Side-chain substitutions in a minibinder against a bacterial pyrophosphokinase

The target was 2-amino-4-hydroxy-6-hydroxymethyldihydropteridine pyrophosphokinase from Bacteroidota, an enzyme of folate biosynthesis. The site combined strands bearing aspartates, one face of a helix, and loops rich in basic and hydrophobic residues.

Target sequence: MNTAYLLAGSNMGNRTAYLQQATKVIEEQCGSIIARSHIYETAAWGILDQPSFYNQAFAVQTSLTPEHLMQNLLHIEAMIGRKRVQKMGPRIIDLDILLVDDLVINTSLLTVPHRHLTERRFALTPLAEIAPHLIHPVAHKTIAELLAECGDRLGVERLDGV

Starting binder, 93 residues: RLREIQRRYKRLASRFFDLIEREYPAPEFAYLLRELFRAFEGALGIFMKTGSIERAAEEFDQLERSGNFPPEEKRLIERSRQRNIEIFEEVLR

The two are predicted to dock like this:
């Protein structure tokens, strides 16, 4: 039994509804959600002329191996997102593994902790809400410390009431 | 000018993605292909902020270092890195 920390993002359509749909499917196919952040809004990093992202972090208690968890998340993305109409365009849903307890996994099938976690304010902000004292097993710093040190200047705004 | 660069980059990168998705249809490549797509997105963002093709290409170097990829997958990452450089060189002419 592991605690996995996930990030869900959406910048297309009814973004809140897609995050809610992802939550339901994660509980059905991945494990029990034991913590959930507020939804945060940020600009689309790396792609101009796209709608802003809504991002939300989850802590999931799971009996799946990290590999099976990743396979299920890829399947959920495909199911909710359907085939993209436009490559390099807005995304209905992205599901990422940020951390799984203190595990370090570097295989062709997945990387844990997420390779960009320490560099992305849009991931650190919601994660710090639900797990500020969690220690990143490679950086040896808490999530709160990583957020405070994060050089990413892209604004991240909490969406209250959702 | 920057919007034109972005538009042309997206078009050329999308054609490359179509090619590699057909060449690598097996499920065990799903994670790598998803991460390569994100590396191209990250590279575009870094280029738009810095103007540096070299710094943009570092996204692919980081991806390779993040895992123990078999030789075929390492070759695909390097091929993608080189293609990204070529795309930037093309759109900047």
């Amino acid at each position: 039994m592991n605690t996995a920390y996930l990030l869900a993002g959406s910048n297309m359509g009814n973004r809140t509804a897609y995050l809610q749909q992802a939550t339901k499917v994660i509980e059905e196919q991945c494990g029990s959600i034991i913590a959930r952040s507020h939804i945060y809004e940020t600009a689309a990093w790396g792609i101009l002329d796209q709608p802003s992202f809504y991002n939300q972090a989850f802590a999931v208690q799971t009996s799946l191996t990290p590999e099976h968890l990743m396979q299920n998340l890829l399947h959920i993305e495909a199911m909710i997102g359907r085939k993209r109409v436009q490559k390099m365009g807005p995304r209905i849903i992205d599901l990422d593994i940020l951390l799984v307890d203190d595990l370090v996994i570097n295989t062709s099938l997945l990387t844990v902790p997420h390779r960009h976690l320490t560099e992305r304010r849009f991931a650190l902000t919601p994660l710090a809400e639900i797990a500020p004292h969690l220690i990143h097993p490679v950086a040896h710093k808490t999530i709160a410390e990583l957020l405070a040190e994060c050089g990413d200047r892209l604004g991240v705004e909490r969406l209250d009431g959702v | 000018r920057l919007r034109e660069i972005q538009r042309r980059y997206k078009r050329l990168a999308s054609r490359f993605f179509d090619l590699i998705e057909r060449e690598y249809p097996a499920p065990e490549f799903a994670y790598l292909l998803r991460e390569l797509f994100r590396a191209f997105e990250g590279a575009l963002g870094i280029f738009m902020k810095t103007g540096s093709i070299e710094r943009a290409a570092e996204e692919f170097d980081q991806l390779e270092r993040s895992g123990n990829f078999p030789p075929e997958e390492k070759r695909l990452i390097e091929r993608s890195r080189q293609r990204n450089i070529e795309i930037f060189e093309e759109v900047l002419r």

All structures were modelled, and whether a substitution strengthened, weakened or maintained binding was computed, not measured. Each candidate was made from the parent, the best binder up to that point.

The first candidate carried F17K/Q62I/N68L. Binder Phe17 had rested on target Lys87 and Met88, while Gln62 and Asn68 hydrogen-bonded to the target backbone at Arg115 and Asn106, respectively. It came out far behind in the prediction and could not be placed reliably. Repulsion between the new lysine and target Lys87 may have contributed.

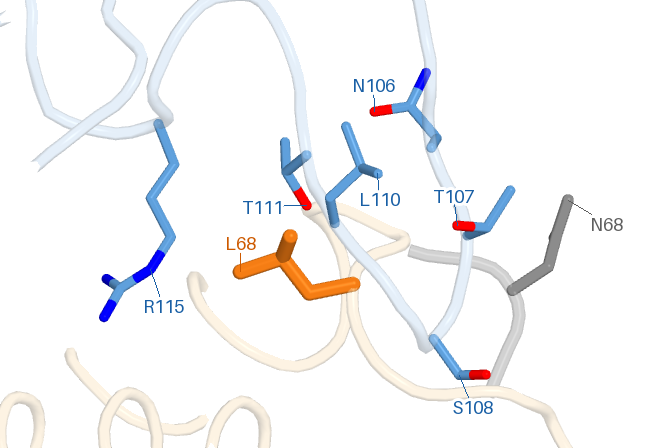
N68L laid onto the parent's pose near target Asn106 and Thr107, with the old side chain gray, the new one orange and target residues blue. Throughout, dashed lines are the polar contacts of just the one model drawn; the discussion ignores those that don't recur across predictions.

F37E replaced a helix 2 phenylalanine that lay against target Met88. It was far superior by the score and became the parent. Glu37 formed salt bridges with target Arg84 and Arg91 and a hydrogen bond to the Met88 backbone. A carboxylate probably suited this basic loop because it paired with charges that the ring could not neutralize.

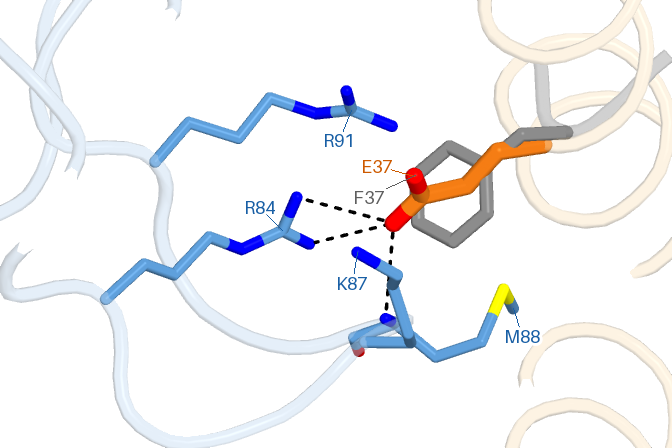
F37E among target Arg84, Lys87, Met88 and Arg91.

Next came L2M/I46L/G67Y. Binder Leu2 had grazed target Leu48, Ile46 leaned on target Trp45, and the loop residue Gly67 skirted target Asn106, Thr107 and Thr111. The prediction put this candidate far behind. Tyr67 settled against target Asn106 and Thr107, but Leu46 scarcely reached the tryptophan. Replacing a flexible glycine may have strained the loop.

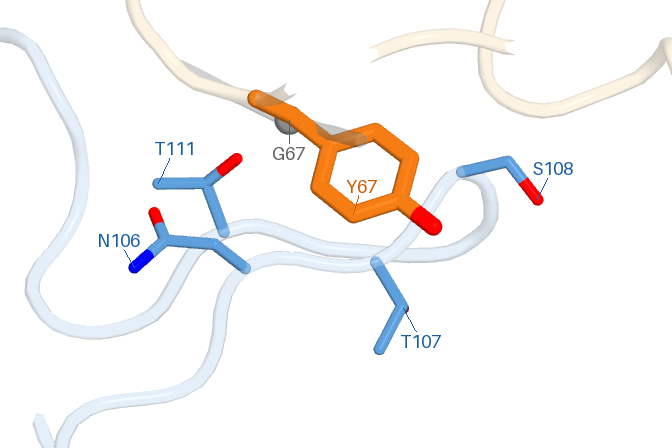
G67Y beside target Asn106, Thr107 and Thr111.

G42Y added a ring in helix 2, where glycine had only brushed target Trp45. The candidate was about level with the parent and was not kept. Tyr42 lay against target Trp45 and His116, so extra contact alone did not improve predicted binding.

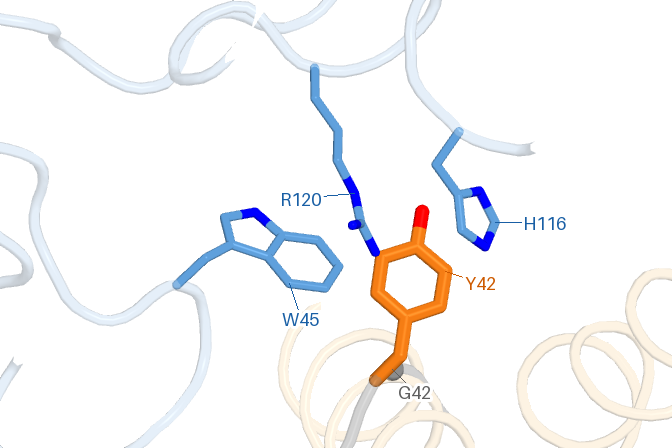
G42Y with target Trp45, His116 and Arg120.

K10L/E37Y/E41N altered three binder residues touching target Met88, including both glutamates paired with target Arg91. It was inferior by the score. Leu10 kept its contact and Tyr37 spread over the same loop, but Asn41 hardly engaged it. The loss of both glutamates' salt bridges was the likeliest cost.

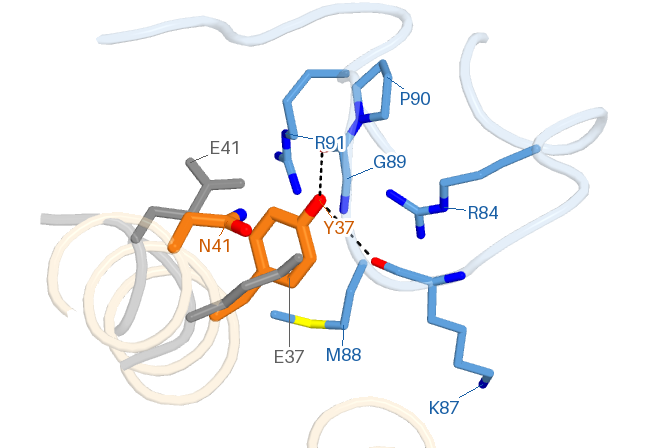
E37Y/E41N near target Arg84, Met88 and Arg91.

In E28N/E35D/I46V, the outgoing residues had respectively grazed target Leu109, paired with target Arg115 and rested on target Trp45. This one came out far behind. Asp35 kept the salt bridge, but Val46 had no steady partner, and binder Tyr31, Arg34 and Arg38 each lost an interaction. Perhaps the shorter side chains changed how helix 2 sat.

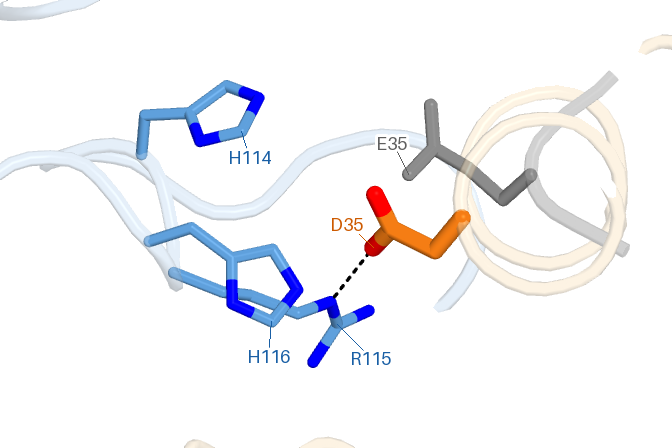
E35D beside target His114, Arg115 and His116.

I46E/S66E replaced the isoleucine on target Trp45 and a helix 3 serine that hydrogen-bonded to target Thr111 and touched Arg115. It fell behind in the prediction. Glu46 made only glancing contact, Glu66 lost the threonine bonds, and binder Glu59 let go of target Arg115 and His116. Glutamate may have been too large for the serine's place.

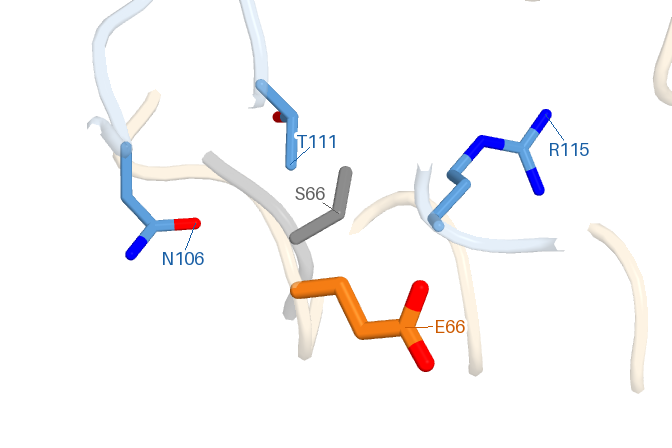
S66E with target Asn106, Thr111 and Arg115.

K10I/E21Q/I46M changed residues that met target Met88, Lys87 and Trp45, respectively. The score was essentially unchanged, and the parent stayed. Ile10 still touched the methionine, Gln21 traded a salt bridge for a hydrogen bond, and Met46 made no lasting contact. Apparently neither that bridge nor packing at binder position 46 was essential.

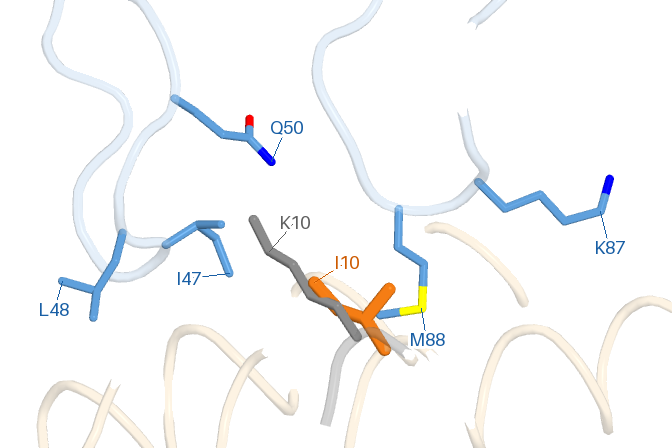
K10I near target Leu48, Lys87 and Met88.

Y31I/E37F/N68L removed a tyrosine nestled against target Met70, Leu109 and Leu110, the glutamate bridging target Arg84 and Arg91, and the asparagine bonded to target Asn106. It was far inferior by the score. No dependable pose emerged. Since the starting binder had docked with Phe37, the other two substitutions probably added to the damage.

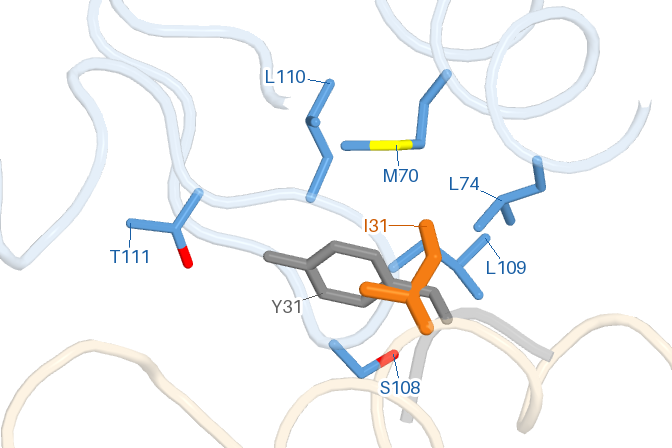
Y31I with target Met70, Leu109, Leu110 and Thr111.

F17L/R34K followed. Binder Phe17 had touched target Lys87, while Arg34 lay on target Leu74 and bridged to target Glu77 and Asp96. The pair came out ahead in the prediction and was carried forward. Leu17 reached both target Lys87 and Met88, and Lys34 kept both salt bridges while also packing against target Glu77. Either smaller side chain may have fitted better.

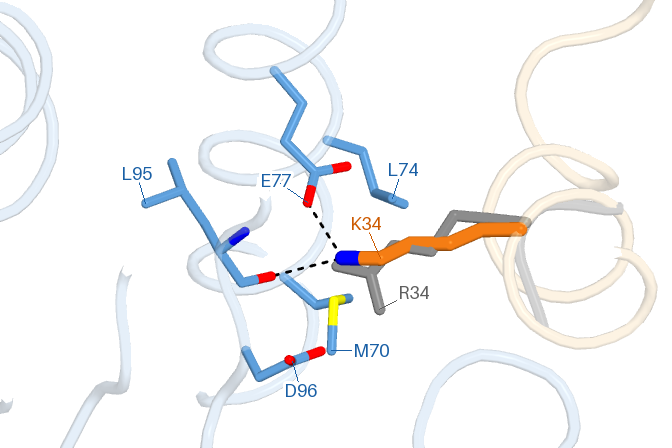
R34K among target Leu74, Glu77, Leu95 and Asp96.

R38K/F69Y/E73Q exchanged an arginine paired with target Asp94 and Asp96 but close to target Arg91, plus two residues beside target Ser108. Superior by the score, it became the parent. Lys38 held both aspartates without crowding the target arginine, and binder Lys34 gained a bridge to target Asp94. Contacts with the serine were unchanged, so reduced repulsion was a plausible, though unisolated, cause.

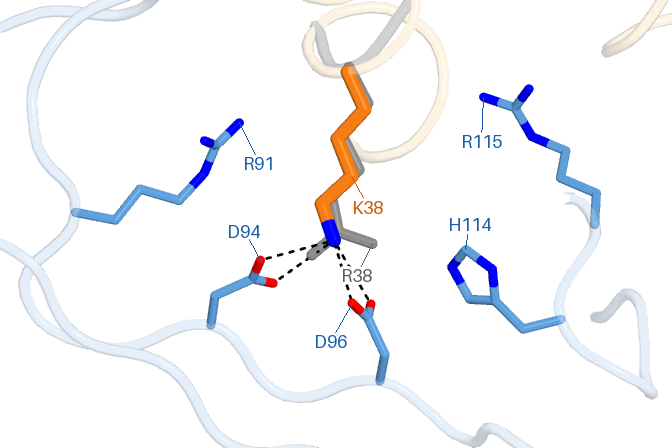
R38K with target Arg91, Asp94 and Asp96.

In Q6A/A30L/E37R, the glutamine had met target Ile47 and Leu48, the alanine had grazed target Leu74, and the glutamate had held target Arg84 and Arg91. The candidate came out behind. Ala6 and Leu30 made little contact, while Arg37 found target Asp94, which binder Lys38 lost. Placing a positive charge beside target Arg91 probably hurt as well.

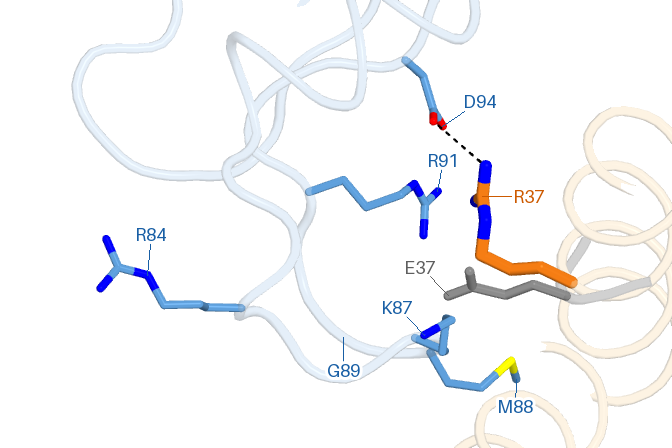
E37R near target Arg84, Arg91 and Asp94.

K34H/K49L/Y69F replaced the lysine bridging target Glu77, Asp94 and Asp96, another with no steady partner, and the tyrosine on target Ser108. By the score it was inferior. Leu49 reached target Gly46 and Phe69 stayed on the serine, but His34 offered the acids just a hydrogen bond to target Glu77. A short, largely neutral histidine was presumably a poor match for them.

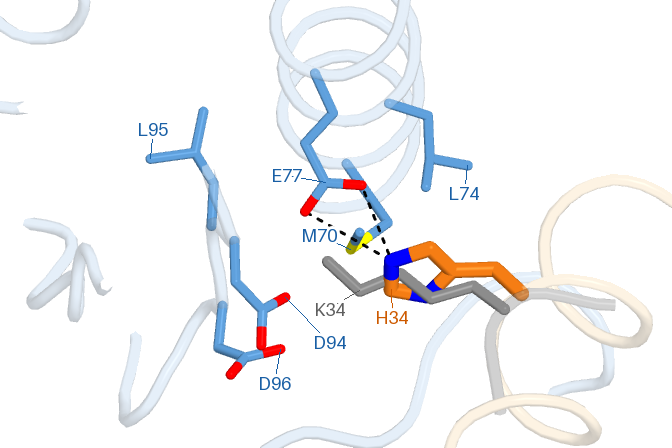
K34H with target Glu77, Asp94 and Asp96.

K34Y/E35D/N68F changed that same bridging lysine, the glutamate paired with target Arg115, and the asparagine at target Asn106. It finished far behind in the prediction, with no trustworthy placement. The lost positive charge may have mattered, although binder positions 35 and 68 had also been altered in earlier heavy losses.

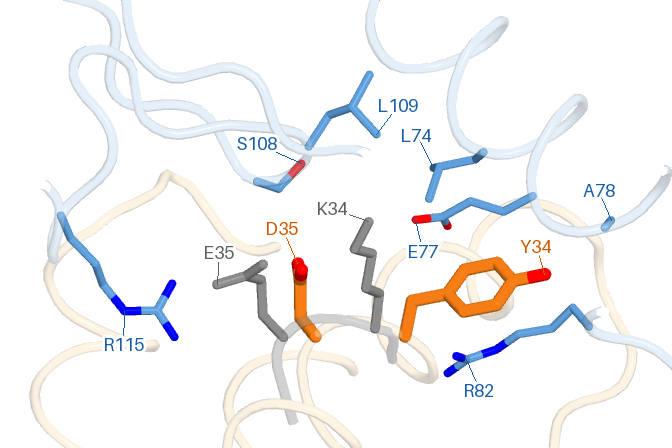
K34Y/E35D with target Leu74, Glu77 and Arg115.

Q6R/L44Y replaced the helix 1 glutamine on target Ile47 and Leu48 and a helix 2 leucine without steady contact. The result was roughly a tie, leaving the parent in place. Arg6 touched target Leu48 but lost the hydrogen bond to its backbone, while Tyr44 picked up target Ile47, possibly compensating.

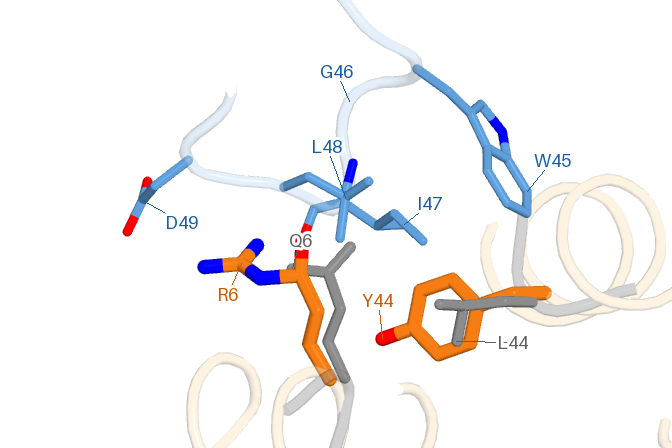
Q6R/L44Y beside target Trp45, Ile47 and Leu48.

P70R altered a loop proline that only brushed target Ser108. It too came out level and was not retained. Arg70 remained peripheral, while binder Gln73 gained a hydrogen bond to the backbone of target Ser108. Binder Asn68 lost its bond to target Asn106, suggesting that this bond was replaceable.

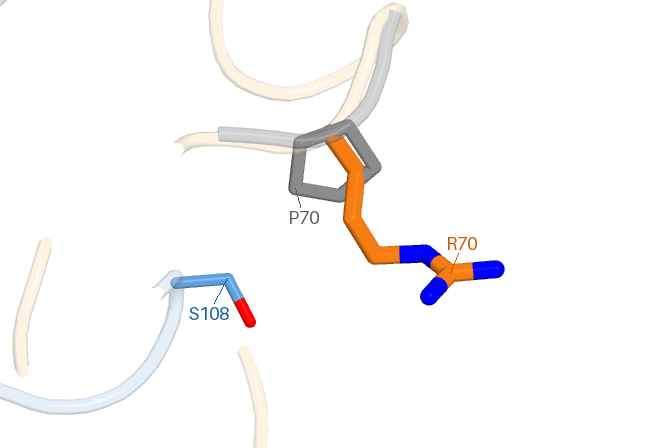
P70R next to target Ser108.

The best design overall carried F17L/R34K/F37E/R38K/F69Y/E73Q and came out far ahead of the start in the prediction, with a confidently modelled interface.

Final sequence: RLREIQRRYKRLASRFLDLIEREYPAPEFAYLLKELEKAFEGALGIFMKTGSIERAAEEFDQLERSGNYPPEQKRLIERSRQRNIEIFEEVLR

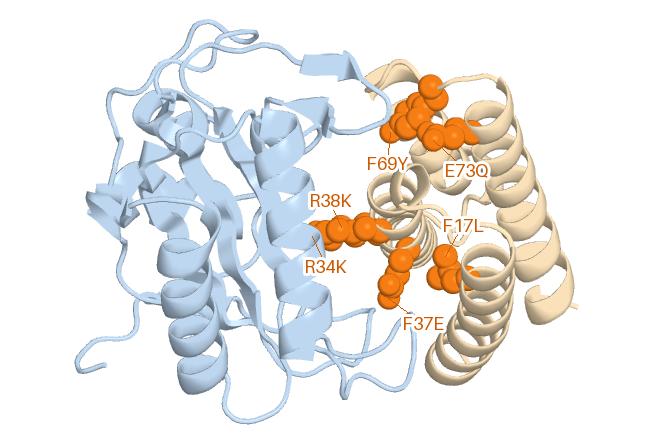
The final complex, with the target pale blue, the binder pale orange and side chains differing from the start as orange spheres.

The predictions favored a helix 2 that matched the target's charges. The clearest preference was glutamate at binder position 37, facing target Arg84 and Arg91, with binder Glu41 alongside. Lysines at binder positions 34 and 38, each adopted with other substitutions, served the target's acidic patch of Glu77, Asp94 and Asp96. Around these, binder Tyr9, Ala13, Leu17 and Phe40 enclosed target Met88, and binder Tyr31 covered target Met70, Leu109 and Leu110.

The predictions argued against aromatic or basic residues at binder position 37 and against removing the positive charge at 34. They also favored keeping binder Tyr31, Glu35, Ser66, Gly67 and Asn68, though only on the evidence of combined substitutions. Extra aromatic bulk near target Trp45 and Ile47 brought no predicted gain.